Shaping a nanobody against a bacterial UBC core domain-containing protein

The nanobody covered a surface on its target, a bacterial UBC core domain-containing protein, made mostly of one long loop and the neighboring strands. Prolines and other nonpolar residues lay there among charged side chains and exposed backbone groups. All structures here were computed, and the effects on binding, however plausible, were likewise predictions rather than measurements.

Target sequence: MLPAIDEDHLRARAPDSVVSLDGGMICVLIPSFPLPANFTKTNADLLLRLSPGYPDVPPDMWWFEPPVLRADGRPIAATDVHENYLGRTWQRWSRHLAPGQWRSGIDSLESFLALVRKELEMAAKVLAA

Starting nanobody: DVQLVESGGGLVQAGGSLRLSCAASGFTFSNRWMYWGRQAPGKGREWVSGISHDGRYAAYASSVKGRFTISRDNAKNTLYLQMNNLKPEDTALYYCAKLIEGVESDDDLDDYTYWGQGTQVTVSS

Computed backbone of the complex, before any changes:
């Protein structure tokens, strides 16, 4: 289902994660994913939904429940849509890899989760009014 | 097609209350987060509050927490802002807002937002 490198990564770094099939997608649920400062909560459950063609087909978007919200009330771009998966309602982060950013045979869930963390850090930044 | 029409602004003394309304049309209101922003004279526009599509989650600017309450009525396609214990620094043009779809960057988010025309709130000292 997942490549061995990804299963090993999840076992080592996210041992509470759950991998399942739903709607023809490989779903990776990572409970209590840590959030940086300046959000209303310190963690949220993270959902990844992977194509059956993964890793040749890259991951696209990610989902949080409860929603990740800035502590200052400012909206976060491309997070205002919710979708239902695994019997739960999820905040969708409609962020997409740039052309050429995903390298088959090199990139993995470890590198994708690093991108998720980077995007969270960027969304957490305080912007001048 | 998207229309956001604010109402309920006015002149009020410090310590008073106002309730703003925003009538929304041209999109599926019940599927989207909705927001309030404001712009004081000579200042940039700032975000005040946001509310989830189903009303279960809300966020507030620190300057208004505990005084302002955002709510929505999806059957009426209407967004509300209850403003209590108003202060002169709350004087501003208040806007109802909806994010434009497909924008992935938080840079210049204001430019990628549908804003209403605004309703004036003036708090006298």
């Amino acid at each position: 289902m997942l490549p061995a490198i990804d299963e090993d990564h999840l076992r080592a770094r996210a041992p509470d994660s759950v991998v399942s099939l739903d709607g023809g997608m490989i779903c990776v649920l990572i409970p209590s994913f840590p959030l940086p400062a300046n959000f209303t909560k310190t963690n949220a459950d993270l959902l990844l939904r992977l194509s059956p063609g993964y890793p040749d087909v890259p991951p696209d978007m990610w989902w949080f429940e409860p929603p990740v919200l800035r502590a200052d009330g400012r909206p976060i771009a491309a997070t205002d849509v919710h979708e239902n998966y695994l019997g739960r309602t999820w905040q969708r982060w409609s962020r997409h890899l740039a052309p050429g950013q995903w390298r088959s045979g090199i990139d993995s869930l470890e590198s994708f989760l690093a991108l998720v963390r980077k995007e969270l850090e960027m969304a957490a930044k305080v912007l001048a009014a | 097609d998207v229309q956001l029409v604010e109402s309920g602004g006015g002149l009020v003394q410090a310590g008073g209350s106002l309730r703003l309304s925003c009538a929304a049309s041209g999109f599926t209101f019940s599927n989207r987060w909705m927001y309030w922003g404001r712009q004081a004279p000579g200042k940039g526009r700032e975000w005040v509050s946001g509310i989830s599509h189903d009303g279960r989650y809300a966020a507030y600017a620190s300057s208004v927490k505990g005084r302002f309450t955002i709510s929505r009525d999806n059957a009426k396609n209407t967004l509300y802002l209850q403003m209590n214990n108003l202060k002169p620094e709350d004087t501003a043009l208040y806007y109802c807002a909806k994010l434009i779809e497909g924008v992935e960057s938080d840079d210049d988010l204001d430019d990628y937002t549908y804003w209403g025309q605004g309703t004036q709130v003036t708090v006298s000292s």

Numbering ran sequentially along each chain, without an antibody scheme. In the starting design, which was the first lead, CDR1 met target Asp80 and His82, CDR2 reached target Pro66 and Pro67, and CDR3 followed target residues 74 to 78. Framework Trp47 rested against target Arg74 and Pro75.

Put simply, Y57L/E104W made the binder stick far less tightly in the prediction. Binder Tyr57 had lain against target Pro66 and Pro67, and binder Glu104 against target Arg95. The mutant could not be placed reliably, but losing a ring beside prolines or an acid beside arginine could each have hurt.

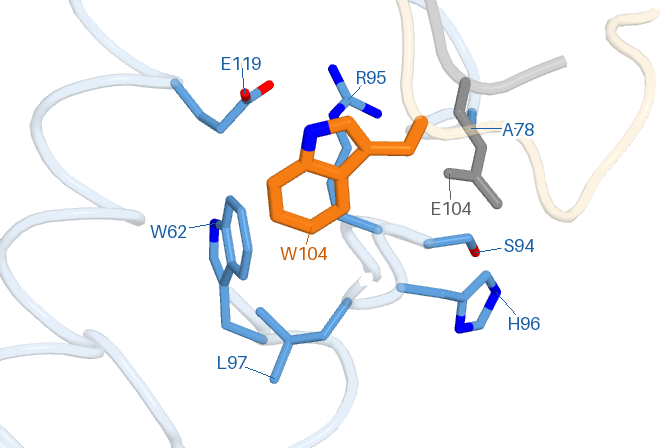
E104W near target Arg95 and His96, with the old side chain gray, the new one orange and target residues blue. Here and below, any dashes link polar atoms that lie close in one sampled model; some don't hold up in repeat predictions, and the text doesn't count them.

The predicted effect of R32L/Y35N/E104R/D110P on affinity was strongly detrimental. Binder Arg32 had formed a salt bridge with target Asp80, and binder Tyr35 had touched target Pro75, while binder Asp110 had no steady partner. No dependable pose emerged, and the new arginine may also have repelled target Arg95.

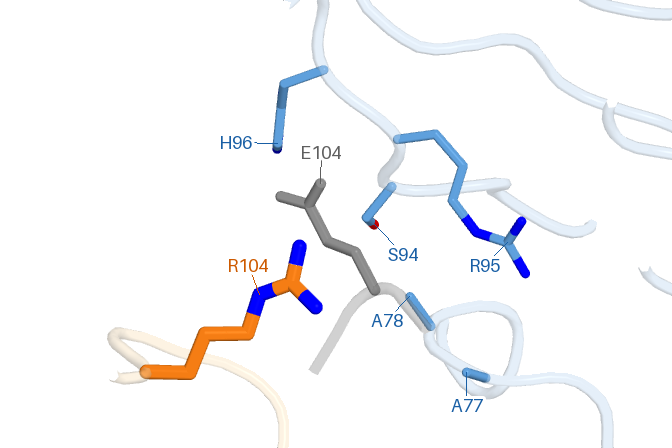
E104R, laid onto the earlier pose, near target Ser94, Arg95 and His96.

The binder was next modified through L99V/D106K, and its computed affinity fell. In CDR3, Val99 kept leucine's contact with target Pro75. Binder Lys106, however, lost aspartate's hydrogen bonds to target Arg74 and Ala77 and its salt bridge with target Arg95, making charge reversal the likelier cause.

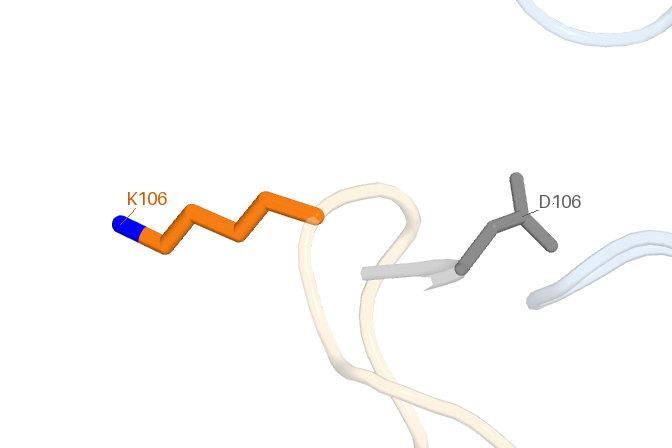
D106K, with the old binder laid onto the new pose and no target residue near enough to draw.

The Y57R/L99F mutant was expected to bind far less avidly than the current lead. No trustworthy complex was obtained. Arginine removed the binder's ring beside target Pro66 and Pro67, while phenylalanine may have been too bulky for leucine's place against target Pro75.

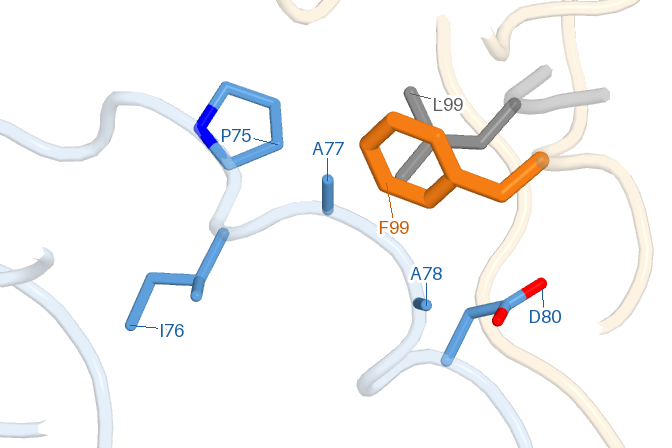
L99F beside target Pro75, Ile76 and Asp80.

N31D/Y57S was predicted to be favorable for binding, and the mutant became the current lead. Binder residue 31 only grazed the target before and after. Binder Ser57 traded the two prolines for target Leu69, binder Trp33 gained target Gln91, and binder Asp106 lost its salt bridge. These contacts did not clearly explain the gain, but a ring at 57 was evidently dispensable.

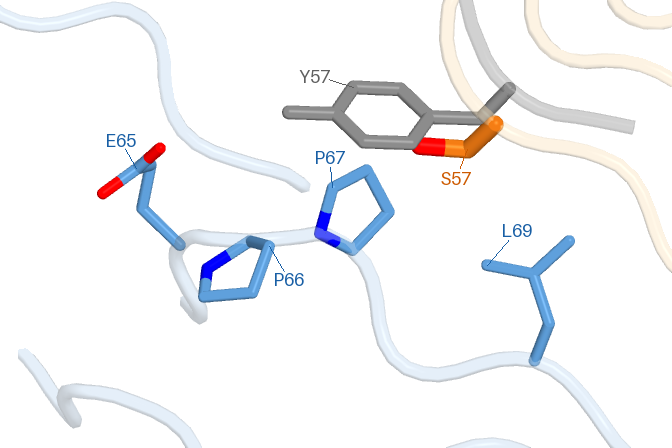
Y57S beside target Pro66, Pro67 and Leu69.

As for W33S/Y35S/A59Y/E104H, the binder ended up with far worse modelled binding and no reliable pose. Two serines replaced CDR1 rings that had covered target Pro67, Leu69, Pro75, Asp80 and Gln91, probably sacrificing packing. Tyrosine may also have crowded target Leu69, where binder Ala59 had fitted; binder Glu104 had been marginal in this lead.

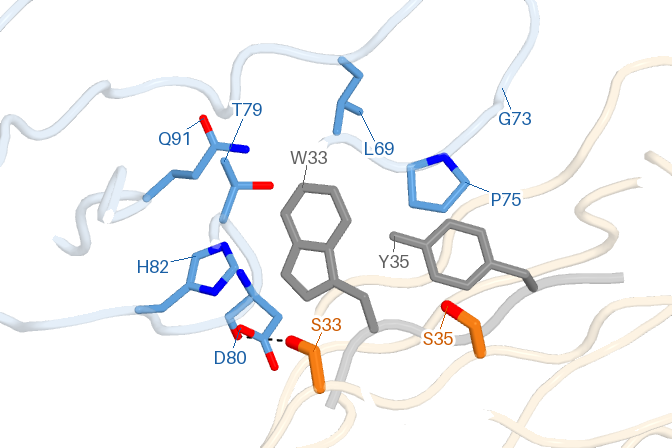
W33S/Y35S near target Leu69, Pro75 and Asp80.

Put simply, W33I/D106E left the binder predicted to stick about as tightly as before, and it was not kept. Binder Ile33 still met target Leu69 and Asp80, while the longer Glu106 restored the salt bridge to target Arg95. Binder residues 57 and 59 lost target Leu69, so gains and losses may have cancelled.

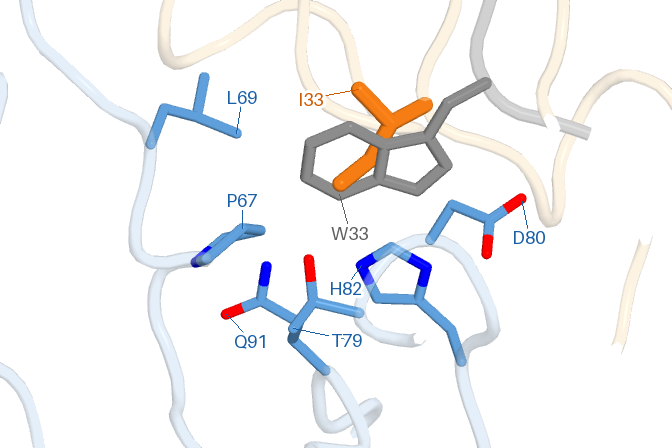
W33I among target Leu69, Asp80 and His82.

The computed effect of D31L/R32N/W33K/S57Y on affinity was severely detrimental. The mutant's placement was uncertain. It gave up the binder's Arg32 salt bridge to target Asp80 and put a charged lysine where tryptophan had covered target Pro67 and Leu69, both plausible costs.

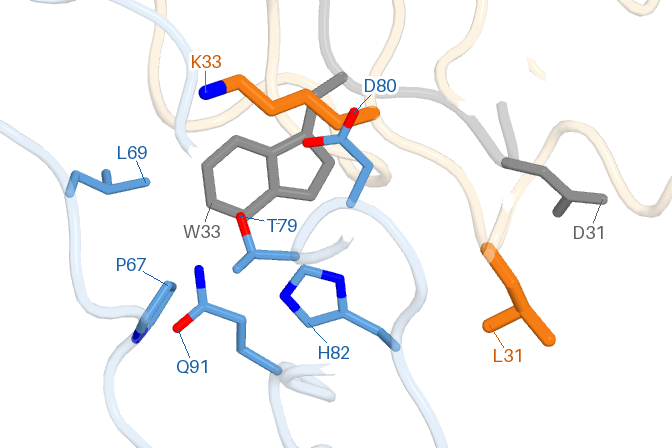
W33K/D31L near target Leu69, Asp80 and His82.

When the binder was modified through W33T/H53T/V103Y/E104W, its predicted affinity fell sharply. Binder His53 had touched and hydrogen-bonded target His82, and binder Val103 had paired its backbone with target Ala78. Without a credible pose, lost packing at 33 and 53 could not be separated from possible crowding by two large CDR3 rings.

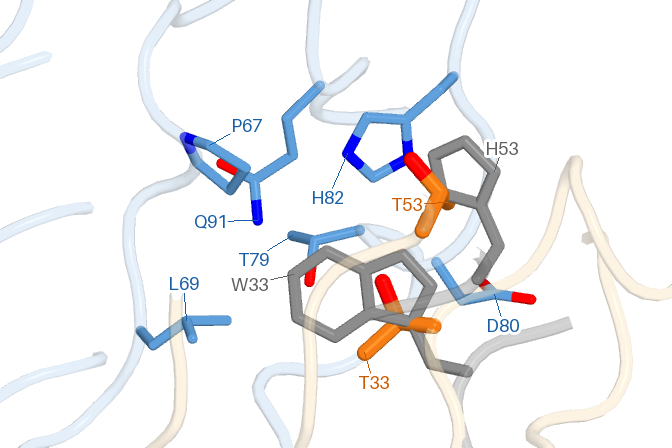
W33T/H53T near target Asp80, His82 and Gln91.

The W33Q/S57F/V103G/D106E mutant was expected to bind more avidly than the current lead, and replaced it. Binder Gln33 made a backbone hydrogen bond with target Asp80 and another hydrogen bond to target Gln91, a suitable partner for an amide. Binder Phe57 left target Leu69 for Lys41, Pro66 and Pro67, offering the prolines a flat aromatic face. In CDR3, Gly103 lost the backbone bond to target Ala78, while Glu106 kept the bond to target Ala77 and added contact with Ile76. No single substitution could be credited.

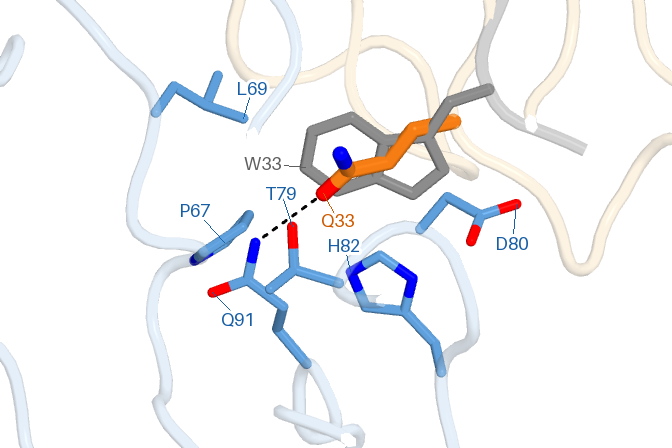
W33Q among target Asp80, His82 and Gln91.

G50I/L109V was computed to be highly unfavorable for binding, and gave no convincing complex. Binder Gly50 had just brushed target Gly73, perhaps leaving no room for isoleucine. The shorter valine may also have missed target Arg74 and Pro75, which binder Leu109 had covered.

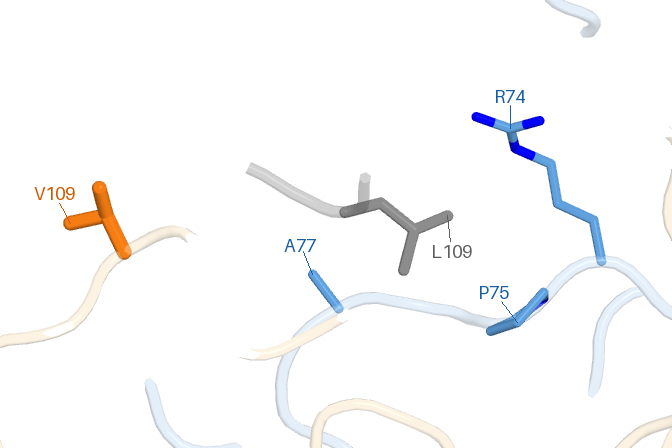
L109V, laid onto the earlier pose, beside target Arg74, Pro75 and Ala77.

As for F57M/A59L, predicted binding ended up far worse. In CDR2, Phe57 had lain over target Pro66 and Pro67, and Ala59 against target Ala71. The new arrangement was unresolved, but since serine had served at 57, added bulk at 59 was a reasonable suspect alongside the lost ring.

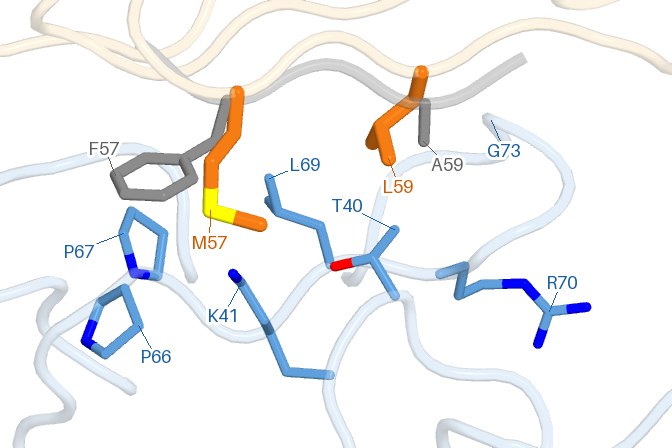
F57M/A59L near target Lys41, Pro66, Pro67 and Leu69.

Put simply, Y35T/F57V made the modelled binder stick less tightly. Binder Thr35 still touched target Pro75, but binder Val57 shifted from target Lys41 and the proline pair to Thr40 and Leu69. Binder Gln33 also lost its bond to target Gln91, suggesting that the smaller side chains disturbed neighboring contacts.

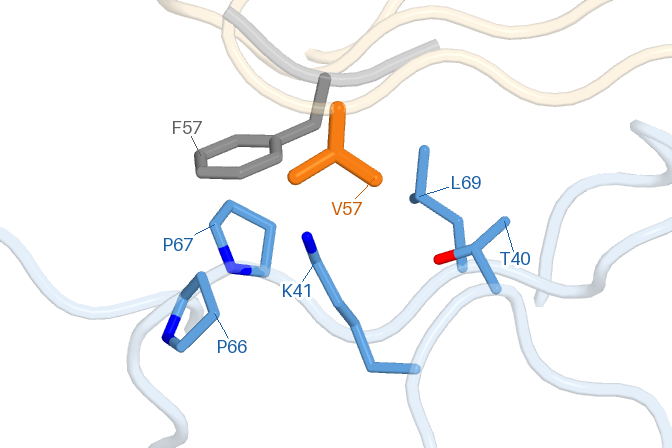
F57V among target Thr40, Pro66, Pro67 and Leu69.

From D31P/E106Y, little effect on affinity was expected, and the current lead stayed. Binder Pro31 preserved aspartate's backbone hydrogen bond with target His82, which apparently needed no particular side chain. Binder Tyr106 lost target Ile76 and Ala77 and merely skimmed Glu119. Those contacts thus seemed expendable here, hinting that lysine's earlier problem had been its charge.

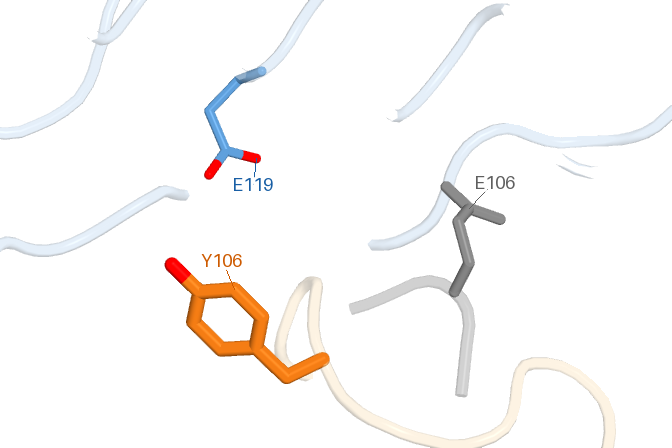
E106Y near target Glu119, with the old binder laid onto the new pose.

The binder was then modified through Y35V/L99Y, and its computed affinity dropped steeply. Both original side chains had pressed against target Pro75, with binder Leu99 also reaching target Asp80. No pose was dependable, though a ring at 99 may again have been too large, and valine offered less surface at 35.

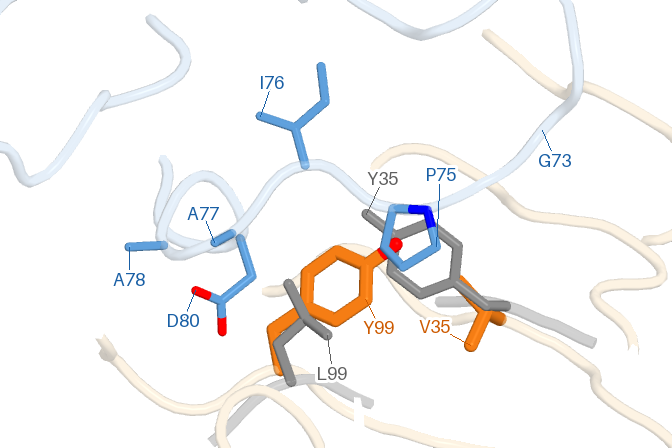
L99Y/Y35V around target Pro75 and Asp80.

The S52A mutant was predicted to bind about as well as the current lead, and was not adopted. Either side chain at this CDR2 position only grazed target Pro67, so the hydroxyl appeared to contribute little.

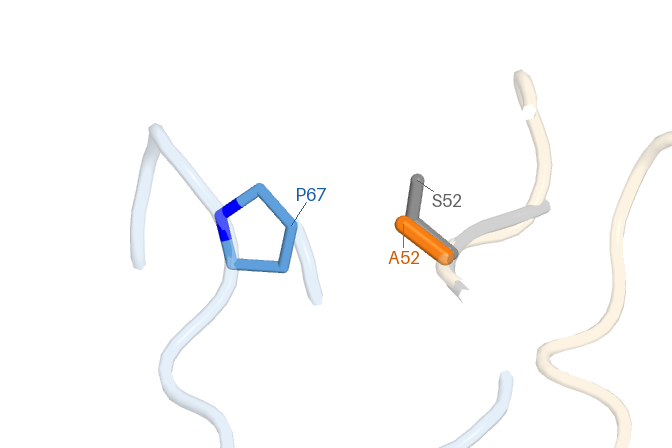
S52A beside target Pro67.

H53S was favorable for predicted binding, and was carried forward. In CDR2, Ser53 kept histidine's packing and hydrogen bond with target His82 but gave up target Thr89. Binder Gln33 gained its own hydrogen bond to target His82, while binder Ala59 lost target Ala71. The smaller polar residue may have let both partners settle around the target histidine.

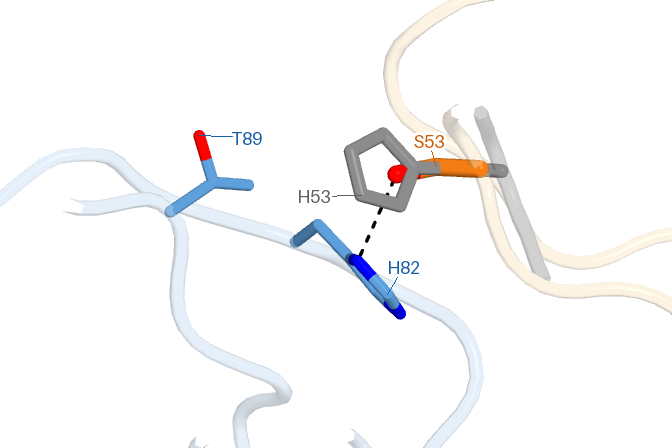
H53S beside target His82 and Thr89.

This mutant was the best design overall, carrying N31D/W33Q/H53S/Y57F/V103G/D106E relative to the start. It had a confidently modelled interface and was predicted to bind far better than the starting nanobody.

Final sequence: DVQLVESGGGLVQAGGSLRLSCAASGFTFSDRQMYWGRQAPGKGREWVSGISSDGRFAAYASSVKGRFTISRDNAKNTLYLQMNNLKPEDTALYYCAKLIEGGESEDDLDDYTYWGQGTQVTVSS

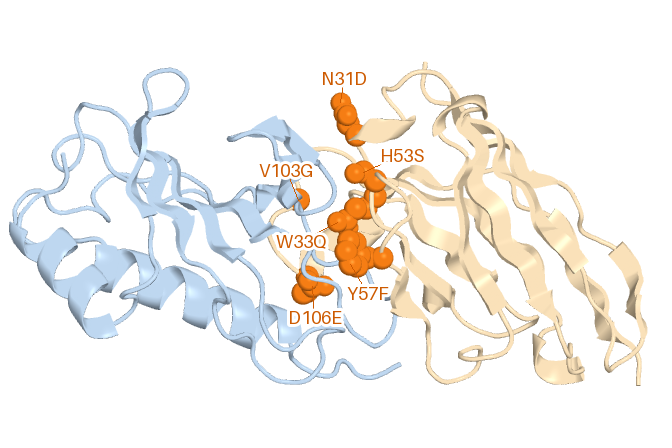
The final complex, with the target pale blue, the binder pale orange and side chains that differ from the start as orange spheres.

Overall, the predictions favored polar partners around target Asp80, His82 and Gln91: binder Arg32 for a salt bridge, Gln33 and a small Ser53 for hydrogen bonds, and the backbone of residue 31. Of the retained substitutions, only H53S was tested alone. The target's prolines were best served by nonpolar surfaces, with binder Phe57 on target Pro66 and Pro67, and binder Tyr35, Trp47, Leu99 and Leu109 around target Pro75. Binder Arg56 and Glu106 added salt bridges to target Glu65 and Arg74, respectively, although the acid at 106 appeared replaceable.

The predictions disfavored binders that lost Arg32, shrank Tyr35, put a ring at 99, enlarged residues 50 or 59, replaced Glu104 or placed lysine at 106. Each of those warnings came from combined substitutions, so none was established in isolation.